Designing a small helical binder for a cupin domain

How can a small protein hold a surface where greasy and charged groups lie side by side? That is the problem posed by this site on an (S)-ureidoglycine aminohydrolase cupin domain-containing protein from Pseudomonadota. Aromatic rings, prolines and leucines offer nonpolar surface to cover, but nearby aspartate, histidine and lysine side chains need polar partners or access to water.

The target sequence: MSLTIIDRSMTIARLHPWGSLSKLGAEILEGGDVQAYGDATHGAPADPINAGYFGTSKGTYRLVYPFSEQATILQGEVRITDESTGRSALFRAGDSWFVEKGTSTLWEVLSDSFTKHYLAFS

The starting binder, 63 residues long: VPRRRKTAAERERERRERIRELRPALAAVERRLREGGLSDEERREAEREAYRIQAMLVMPQAQ

In silico complex, binder last:
Amino acid sequence: MSLTIIDRSMTIARLHPWGSLSKLGAEILEGGDVQAYGDATHGAPADPINAGYFGTSKGTYRLVYPFSEQATILQGEVRITDESTGRSALFRAGDSWFVEKGTSTLWEVLSDSFTKHYLAFS
Amino acid sequence: VPRRRKTAAERERERRERIRELRPALAAVERRLREGGLSDEERREAEREAYRIQAMLVMPQAQ
Repeated sequence: MSLTIIDRSMTIARLHPWGSLSKLGAEILEGGDVQAYGDATHGAPADPINAGYFGTSKGTYRLVYPFSEQATILQGEVRITDESTGRSALFRAGDSWFVEKGTSTLWEVLSDSFTKHYLAFS
Repeated sequence: VPRRRKTAAERERERRERIRELRPALAAVERRLREGGLSDEERREAEREAYRIQAMLVMPQAQ
């Protein structure tokens, strides 16, 4: 039993580098070799409930969500489009979303990078 | 002229190839963590690497 503080000032420079986002199954559309970064805050990715930091360098990419997720942008500016509905929203520090498992999303990282904190449900 | 996109079959093959590489890497990091003898910094680094590999194992291809 523990309390974990989520650092609202987290940046990709402080996260563990994961390498190319393409190695995580995302389809990169713009931005060259978009890099991914992350660290756990609770649990592991295969757990039914897990949480962590994630971020990328600037780019445009498509991702089908393999889990449901509640997330908050900590730093940066991203546009996320739900491809099933065409709805699009701009997210900045403090803004949040909930996305259902299976949703195809288009991501546009408009800043040099972004970070989020997420809670994932399998 | 539109670029040819990868098929679903091609994406699934690439996913299976990644899993084949990643599972032994994860097992090696997990062994280091079980066997002990790591400094606090080395343990944290190994835990971060295990988390990275686990994340790569669960992430799907974009559609």

Every structure here, and every rise, fall or tie in binding, is computed rather than measured. The binder meets the target mainly through its second helix, which runs from the target's His16 and Asp39, past Trp18 and Pro45, to a nonpolar patch of Leu24, Leu63, Pro66 and Phe67. Each trial mutates the current lead, initially the starting binder, and is compared with it.

Is binding impaired by p.Arg48Tyr + p.Glu49Lys + p.Tyr51Leu + p.Arg52Lys? Yes, it is predicted to be severely impaired. In the current lead, Arg48 forms a salt bridge with the target's Asp39, Glu49 hydrogen-bonds to the target's His16, and Tyr51 and Arg52 lie against the target's Trp18. The variant has no reliable docked position. Stripping so much from one stretch of helix plausibly unseats it, but no single mutation can be blamed.

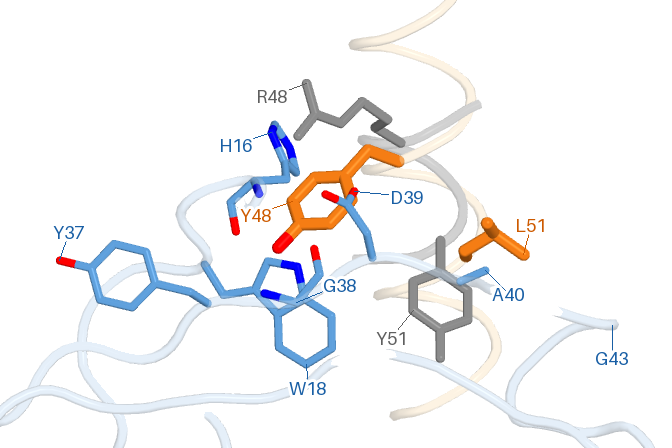
The p.Tyr51Leu and p.Arg48Tyr sites, overlaid on the earlier pose near target His16, Trp18 and Asp39, with old side chains gray, new ones orange and target residues blue. In every panel, a dashed line is a polar contact in that particular model; only those that persist from model to model count as bonds in the text.

Is the p.Arg5Gly + p.Arg48Glu + p.Glu49Asp + p.Gln61Ile variant worse at binding than the current lead? Yes, far worse by prediction, with no dependable placement. Glycine cannot keep Arg5's salt bridge to the target's Glu27, and aspartate shortens the reach toward the target's His16, while Gln61 only grazes the target to begin with. Glutamate at 48 would face the target's Asp39, so repulsion is a reasonable suspect.

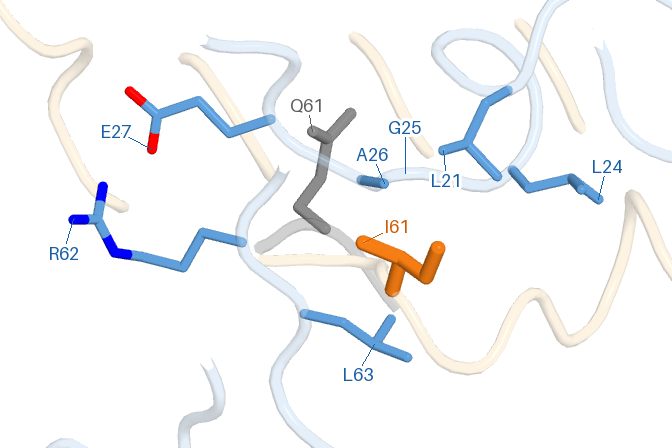
The p.Gln61Ile site, overlaid on the earlier pose near target Leu24, Gly25 and Leu63.

Would dropping p.Ala55Trp from the panel mean missing a better binder? Yes, it is predicted to bind better. Ala55, in the middle of the second helix, touches only the target's Trp18. Tryptophan keeps that contact, reaches the target's Pro45, Phe67 and Tyr118, and hydrogen-bonds to Tyr118. The large ring appears to fill room that a methyl group leaves empty, outweighing a lost hydrogen bond from the binder's Arg18 to the target's Lys23 backbone. This variant becomes the current lead.

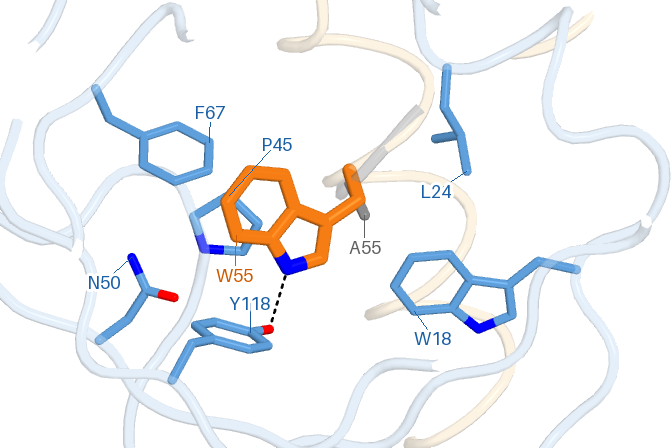
The p.Ala55Trp site among target Trp18, Pro45, Phe67 and Tyr118.

Should p.Met59Phe + p.Pro60Leu be considered a gain-of-binding variant? Yes, it gains binding in the prediction. Phe59 keeps methionine's contacts with the target's Leu24, Pro66 and Phe67 and adds Leu63, as suits a flat ring on a nonpolar patch. Leu60 gives up proline's contact with the target's Pro66 and merely brushes the surface, but the binder's Val58 and Ala62 now meet Pro66, and Trp55 reaches the target's Ala120. Removing proline may also ease the end of the helix. The credit cannot be divided, and both mutations are carried forward.

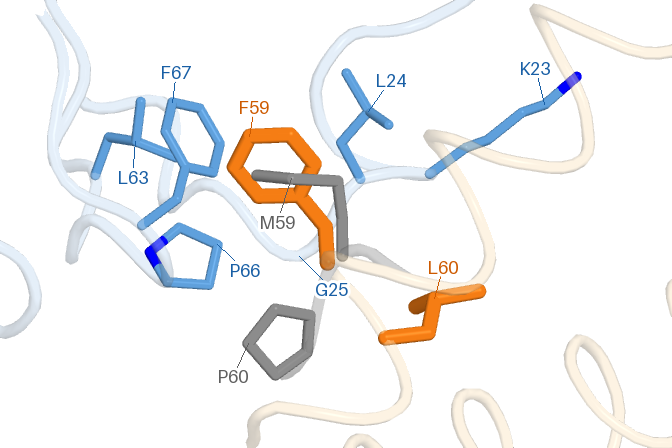
The p.Met59Phe and p.Pro60Leu sites beside target Leu24, Leu63, Pro66 and Phe67.

Is p.Arg3Leu + p.Tyr51Leu deleterious to binding of the target? Yes, it is predicted to be deleterious. Position 3, in a loop, makes no lasting contact in either form, which points toward position 51. Tyr51 spans the target's Trp18, Asp39, Ala40, Ala44 and Pro45 and hydrogen-bonds to its Tyr118. Leucine loses Trp18, Ala44 and the hydrogen bond, suggesting that nonpolar character alone cannot replace tyrosine's length and hydroxyl.

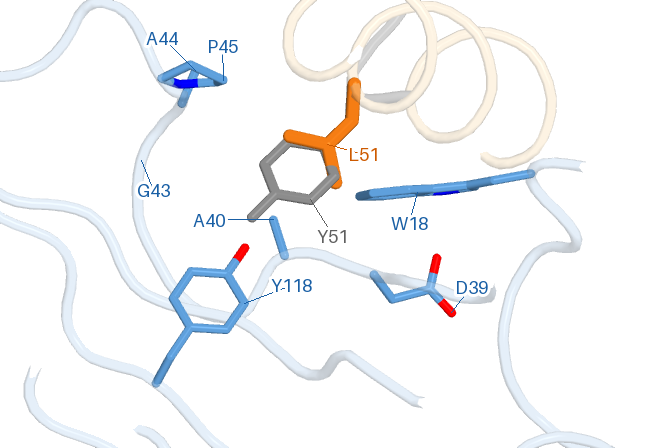
The p.Tyr51Leu site among target Trp18, Asp39, Ala40, Pro45 and Tyr118.

Does p.Arg48Ile + p.Glu49Lys + p.Trp55Ala + p.Gln63Glu impair binding? Yes, the predicted loss is large, and no convincing complex emerges. Alanine undoes the earlier gain at 55, while isoleucine offers no charge to the target's Asp39 and lysine replaces the partner of its His16. The binder's terminal Gln63 has little contact to lose. Removing central bulk and polar pairing together is the likely cause.

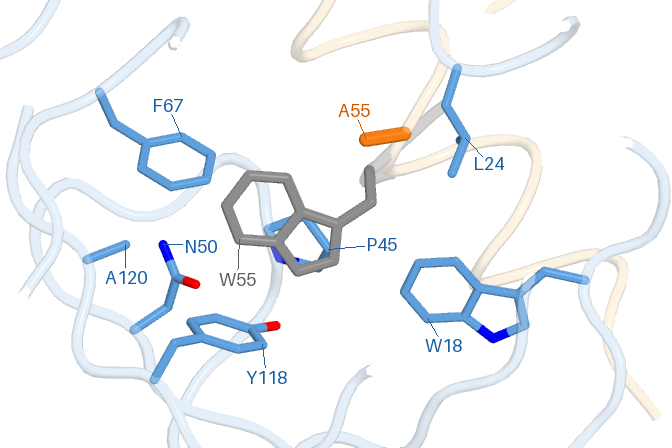
The p.Trp55Ala site with target Trp18, Pro45, Phe67 and Tyr118.

Does the p.Arg48Gln + p.Tyr51Ile variant bind worse than the current lead? Yes, it is modelled as worse. Gln48 touches the target's Asp39 and hydrogen-bonds to the Ala40 backbone, but being neutral it forms no salt bridge. Ile51 retains only the target's Ala40 and Ala44. The target's His16 trades its hydrogen bond with the binder's Glu49 for one with Glu45. These substitutes apparently fall short, though the cost of each mutation is unknown.

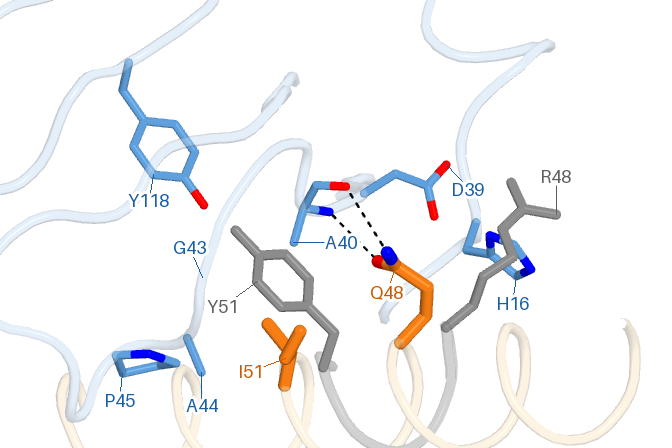
The p.Tyr51Ile and p.Arg48Gln sites near target His16, Asp39, Ala40 and Ala44.

Would leaving out p.Glu49Lys + p.Phe59Pro + p.Leu60Phe + p.Gln63Asp mean overlooking a better binder? No, predicted binding falls steeply, and the pose is uncertain. Proline removes Phe59's ring from the target's nonpolar patch and, lacking a backbone NH, may distort the helix. Glu49's hydrogen-bonding carboxylate goes too. The binder's Leu60 and Gln63 only skim the target, so they seem less likely sources of the loss.

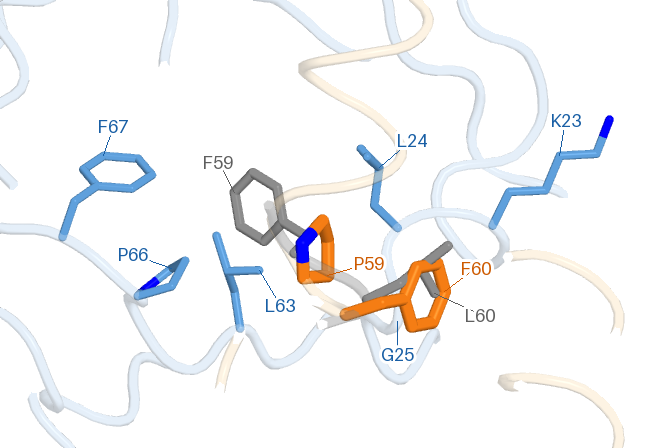
The p.Phe59Pro and p.Leu60Phe sites, overlaid on the earlier pose near target Leu24, Leu63, Pro66 and Phe67.

Does p.Val58Tyr count as a gain-of-binding variant? No, its predicted effect is about neutral. Val58 touches the target's Pro66, and tyrosine extends to Pro45 and Phe67 while hydrogen-bonding to the Pro66 backbone. However, the binder's Arg18, Trp55 and Ala62 lose contact with the target's Lys23, Ala120 and Pro66, respectively. Gains and losses may cancel, and the current lead stays.

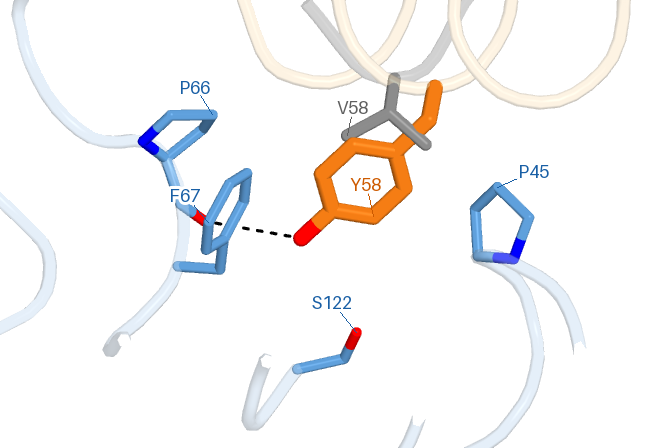
The p.Val58Tyr site beside target Pro45, Pro66 and Phe67.

Is p.Tyr51Arg + p.Arg52Glu + p.Phe59Gly + p.Leu60Tyr harmful to binding? Yes, it is predicted to be very harmful, leaving no trustworthy pose. Tyr51 and Arg52, which both cover the target's Trp18, become a positive and a shorter negative side chain. Glycine leaves nothing to cover the target's Leu24 and Phe67, while tyrosine at 60 replaces a marginal contact. The helix probably loses its hold at both ends of the site.

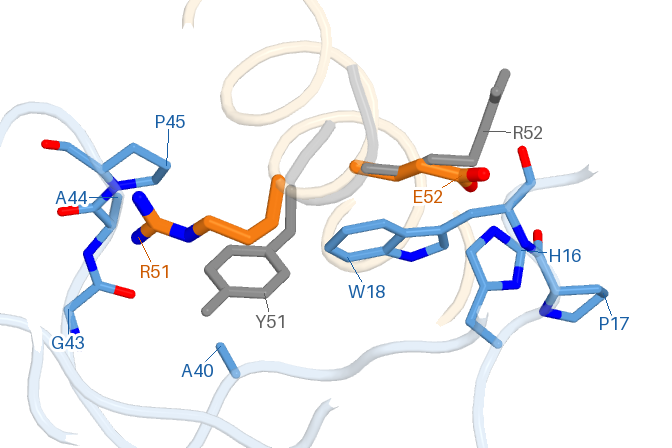
The p.Tyr51Arg and p.Arg52Glu sites, overlaid on the earlier pose near target His16, Trp18 and Pro45.

Is binding weakened by p.Tyr51Arg + p.Leu60Ile? Yes, greatly, according to the prediction. Arg51 touches the target's Ala44 and hydrogen-bonds to its Gly43 backbone, abandoning tyrosine's other partners, including Trp18 and Tyr118. Nearby, Arg48's salt bridge and Glu49's hydrogen bond also disappear. Ile60 gains firmer contact with the target's Lys23 and Leu24, so the damage more plausibly comes from position 51.

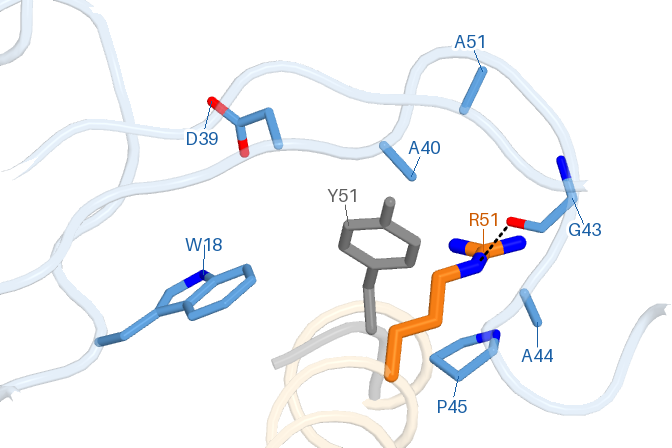
The p.Tyr51Arg site near target Trp18, Asp39, Gly43 and Ala44.

Is the p.Phe59Asp variant a poorer binder than the current lead? Yes, it is predicted to be far poorer, with no settled binding position. This lone mutation shows how much position 59 matters. Phenylalanine covers the target's Leu24, Leu63, Pro66 and Phe67, whereas aspartate would have to shed water there without a countercharge. Losing the ring and burying a charge probably both contribute.

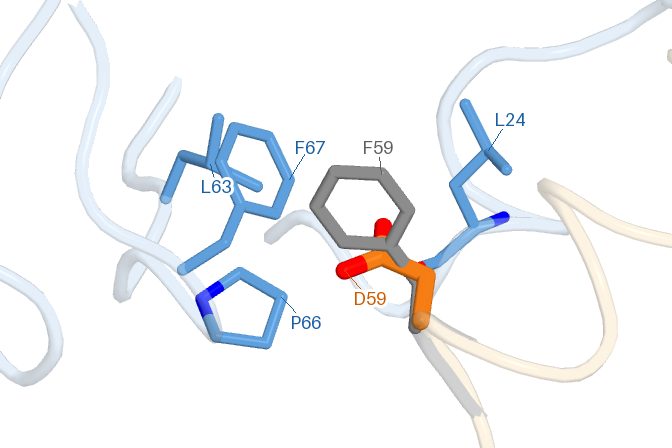
The p.Phe59Asp site, overlaid on the earlier pose among target Leu24, Leu63, Pro66 and Phe67.

Would setting aside p.Arg5Pro + p.Glu49Asp + p.Tyr51Phe + p.Phe59Gln sacrifice a better binder? No, computed binding declines sharply, and the model cannot place the variant reliably. Arg5 has no persistent contact by now. Asp49 has less reach, Phe51 lacks the hydroxyl for bonding to the target's Tyr118, and Gln59 brings a polar amide to the nonpolar patch. The last could explain much of the loss, so the value of the hydroxyl alone remains open.

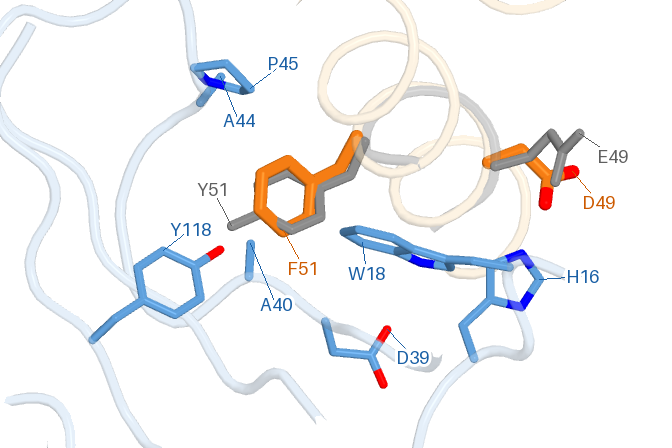
The p.Tyr51Phe and p.Glu49Asp sites, overlaid on the earlier pose near target His16, Trp18 and Tyr118.

Should p.Arg48Asn be classed as gaining binding? No, it is predicted to lose a great deal. Asparagine still touches the target's His16 and hydrogen-bonds to its Trp18, Asp39 and Gly38 backbone. Yet the salt bridge to Asp39 and the bond to the target's Arg14 backbone are gone, and the binder's Glu49 and Arg52 lose His16, which pairs with the binder's Glu45 instead. Arginine's charge and reach seem to matter more than added hydrogen bonds, although the contacts do not explain why this fares worse than the variant carrying Gln48.

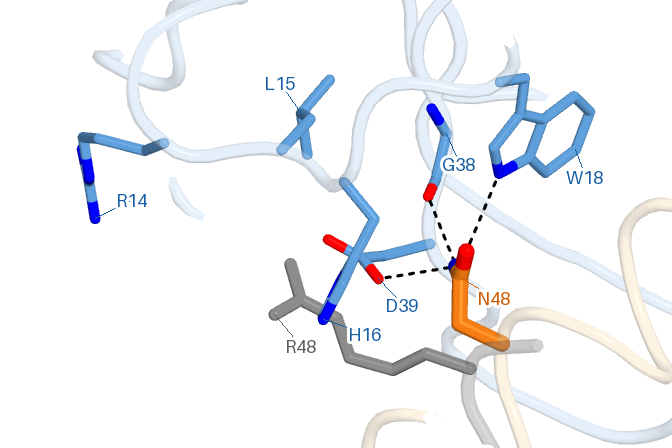
The p.Arg48Asn site near target Arg14, His16, Trp18, Gly38 and Asp39.

Is p.Val58Ile detrimental to binding? No, it is predicted to be roughly neutral. Isoleucine keeps the target's Pro66 and adds Pro45, and the binder's Leu60 and Gln63 pick up contacts. Meanwhile Tyr51 loses the target's Ala44 and Trp55 loses its Ala120. As with tyrosine, extra bulk at 58 seems to redistribute contact without a net benefit, and the current lead stays.

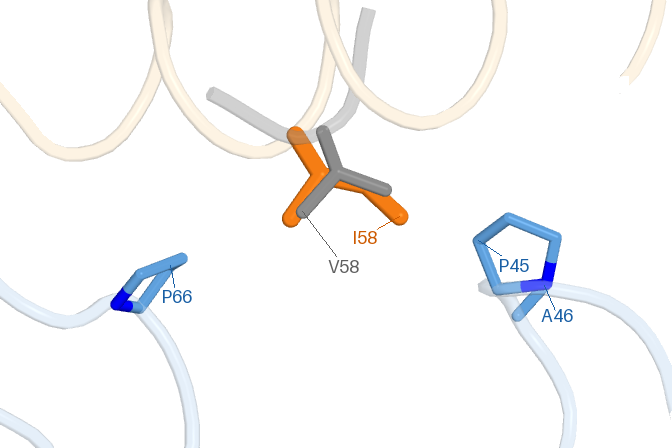
The p.Val58Ile site beside target Pro45 and Pro66.

Is binding impaired by p.Arg18Phe + p.Glu45Gln + p.Arg52Met + p.Val58Tyr? Not at all; it is predicted to be enhanced. On the first helix, Arg18 sits close to the target's like-charged Lys23, and phenylalanine removes that repulsion while resting against Ser22 and Lys23. Met52 covers the target's His16 and Trp18 as arginine does, but without a charge. Gln45 makes no lasting contact, and Tyr58 repeats its earlier interactions. The binder's Arg11 gains the target's Glu27 and Met56 gains its Trp18, though Glu49's hydrogen bond is lost. Since Tyr58 alone is neutral, the benefit likely comes from the other mutations or the combination. All four enter the current lead.

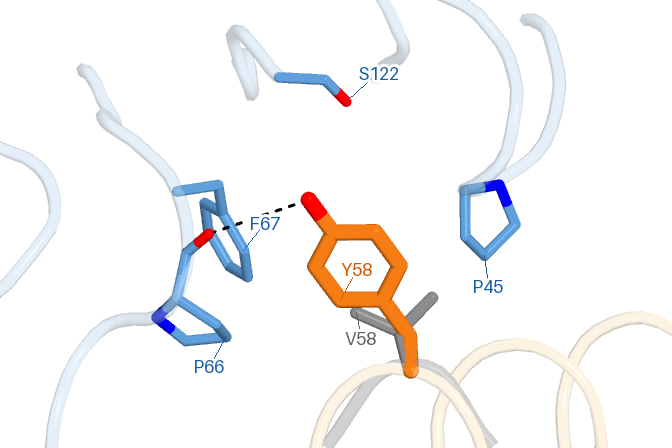
The p.Val58Tyr site with target Pro45, Pro66 and Phe67.

Is the p.Phe18Ile + p.Arg48Tyr + p.Glu49Lys + p.Tyr58Phe variant worse at binding than the current lead? Yes, much worse in the prediction. Ile18 hardly reaches the target's Ser22 and Lys23. Tyr48 lies against the target's His16 and Trp18 and hydrogen-bonds to its Pro17 backbone, but gives up the Asp39 salt bridge. Lys49 loses an already faint contact, and Phe58 keeps tyrosine's packing without its hydrogen bond. The result with Asn48 makes the loss of arginine the chief suspect.

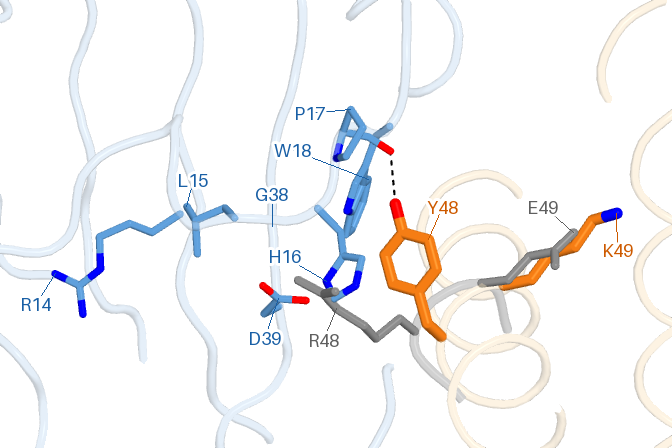
The p.Arg48Tyr and p.Glu49Lys sites near target His16, Pro17, Trp18 and Asp39.

The best design overall carries p.Arg18Phe + p.Glu45Gln + p.Arg52Met + p.Ala55Trp + p.Val58Tyr + p.Met59Phe + p.Pro60Leu. It is predicted to bind far better than the starting binder, and its interface is modelled with confidence.

The final sequence: VPRRRKTAAERERERREFIRELRPALAAVERRLREGGLSDEERRQAEREAYMIQWMLYFLQAQ

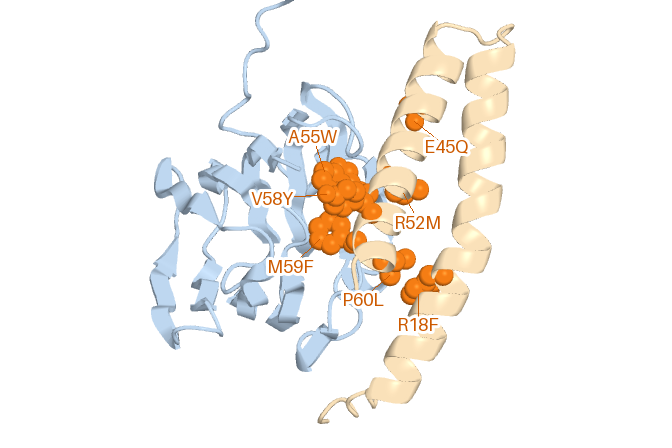
The final complex, with the target pale blue, the binder pale orange and side chains that differ from the start shown as orange spheres.

What does this target want from a binder? The predictions favor a helix whose interface is carried by positions 48, 51, 55 and 59. They favor arginine at 48 to pair with the target's Asp39, tyrosine at 51 and tryptophan at 55 to cover its Trp18 and Pro45 and hydrogen-bond to Tyr118, and a nonpolar side chain such as phenylalanine at 59 for its Leu24, Leu63, Pro66 and Phe67. Position 58 tolerates valine, isoleucine or tyrosine. Phe18, Met52 and Leu60 suit the edges of the site, though each is supported only in combination. The predictions disfavor losing the positive charge at 48, aliphatic or charged replacements at 51, shrinking 55, and polar or helix-breaking residues at 59.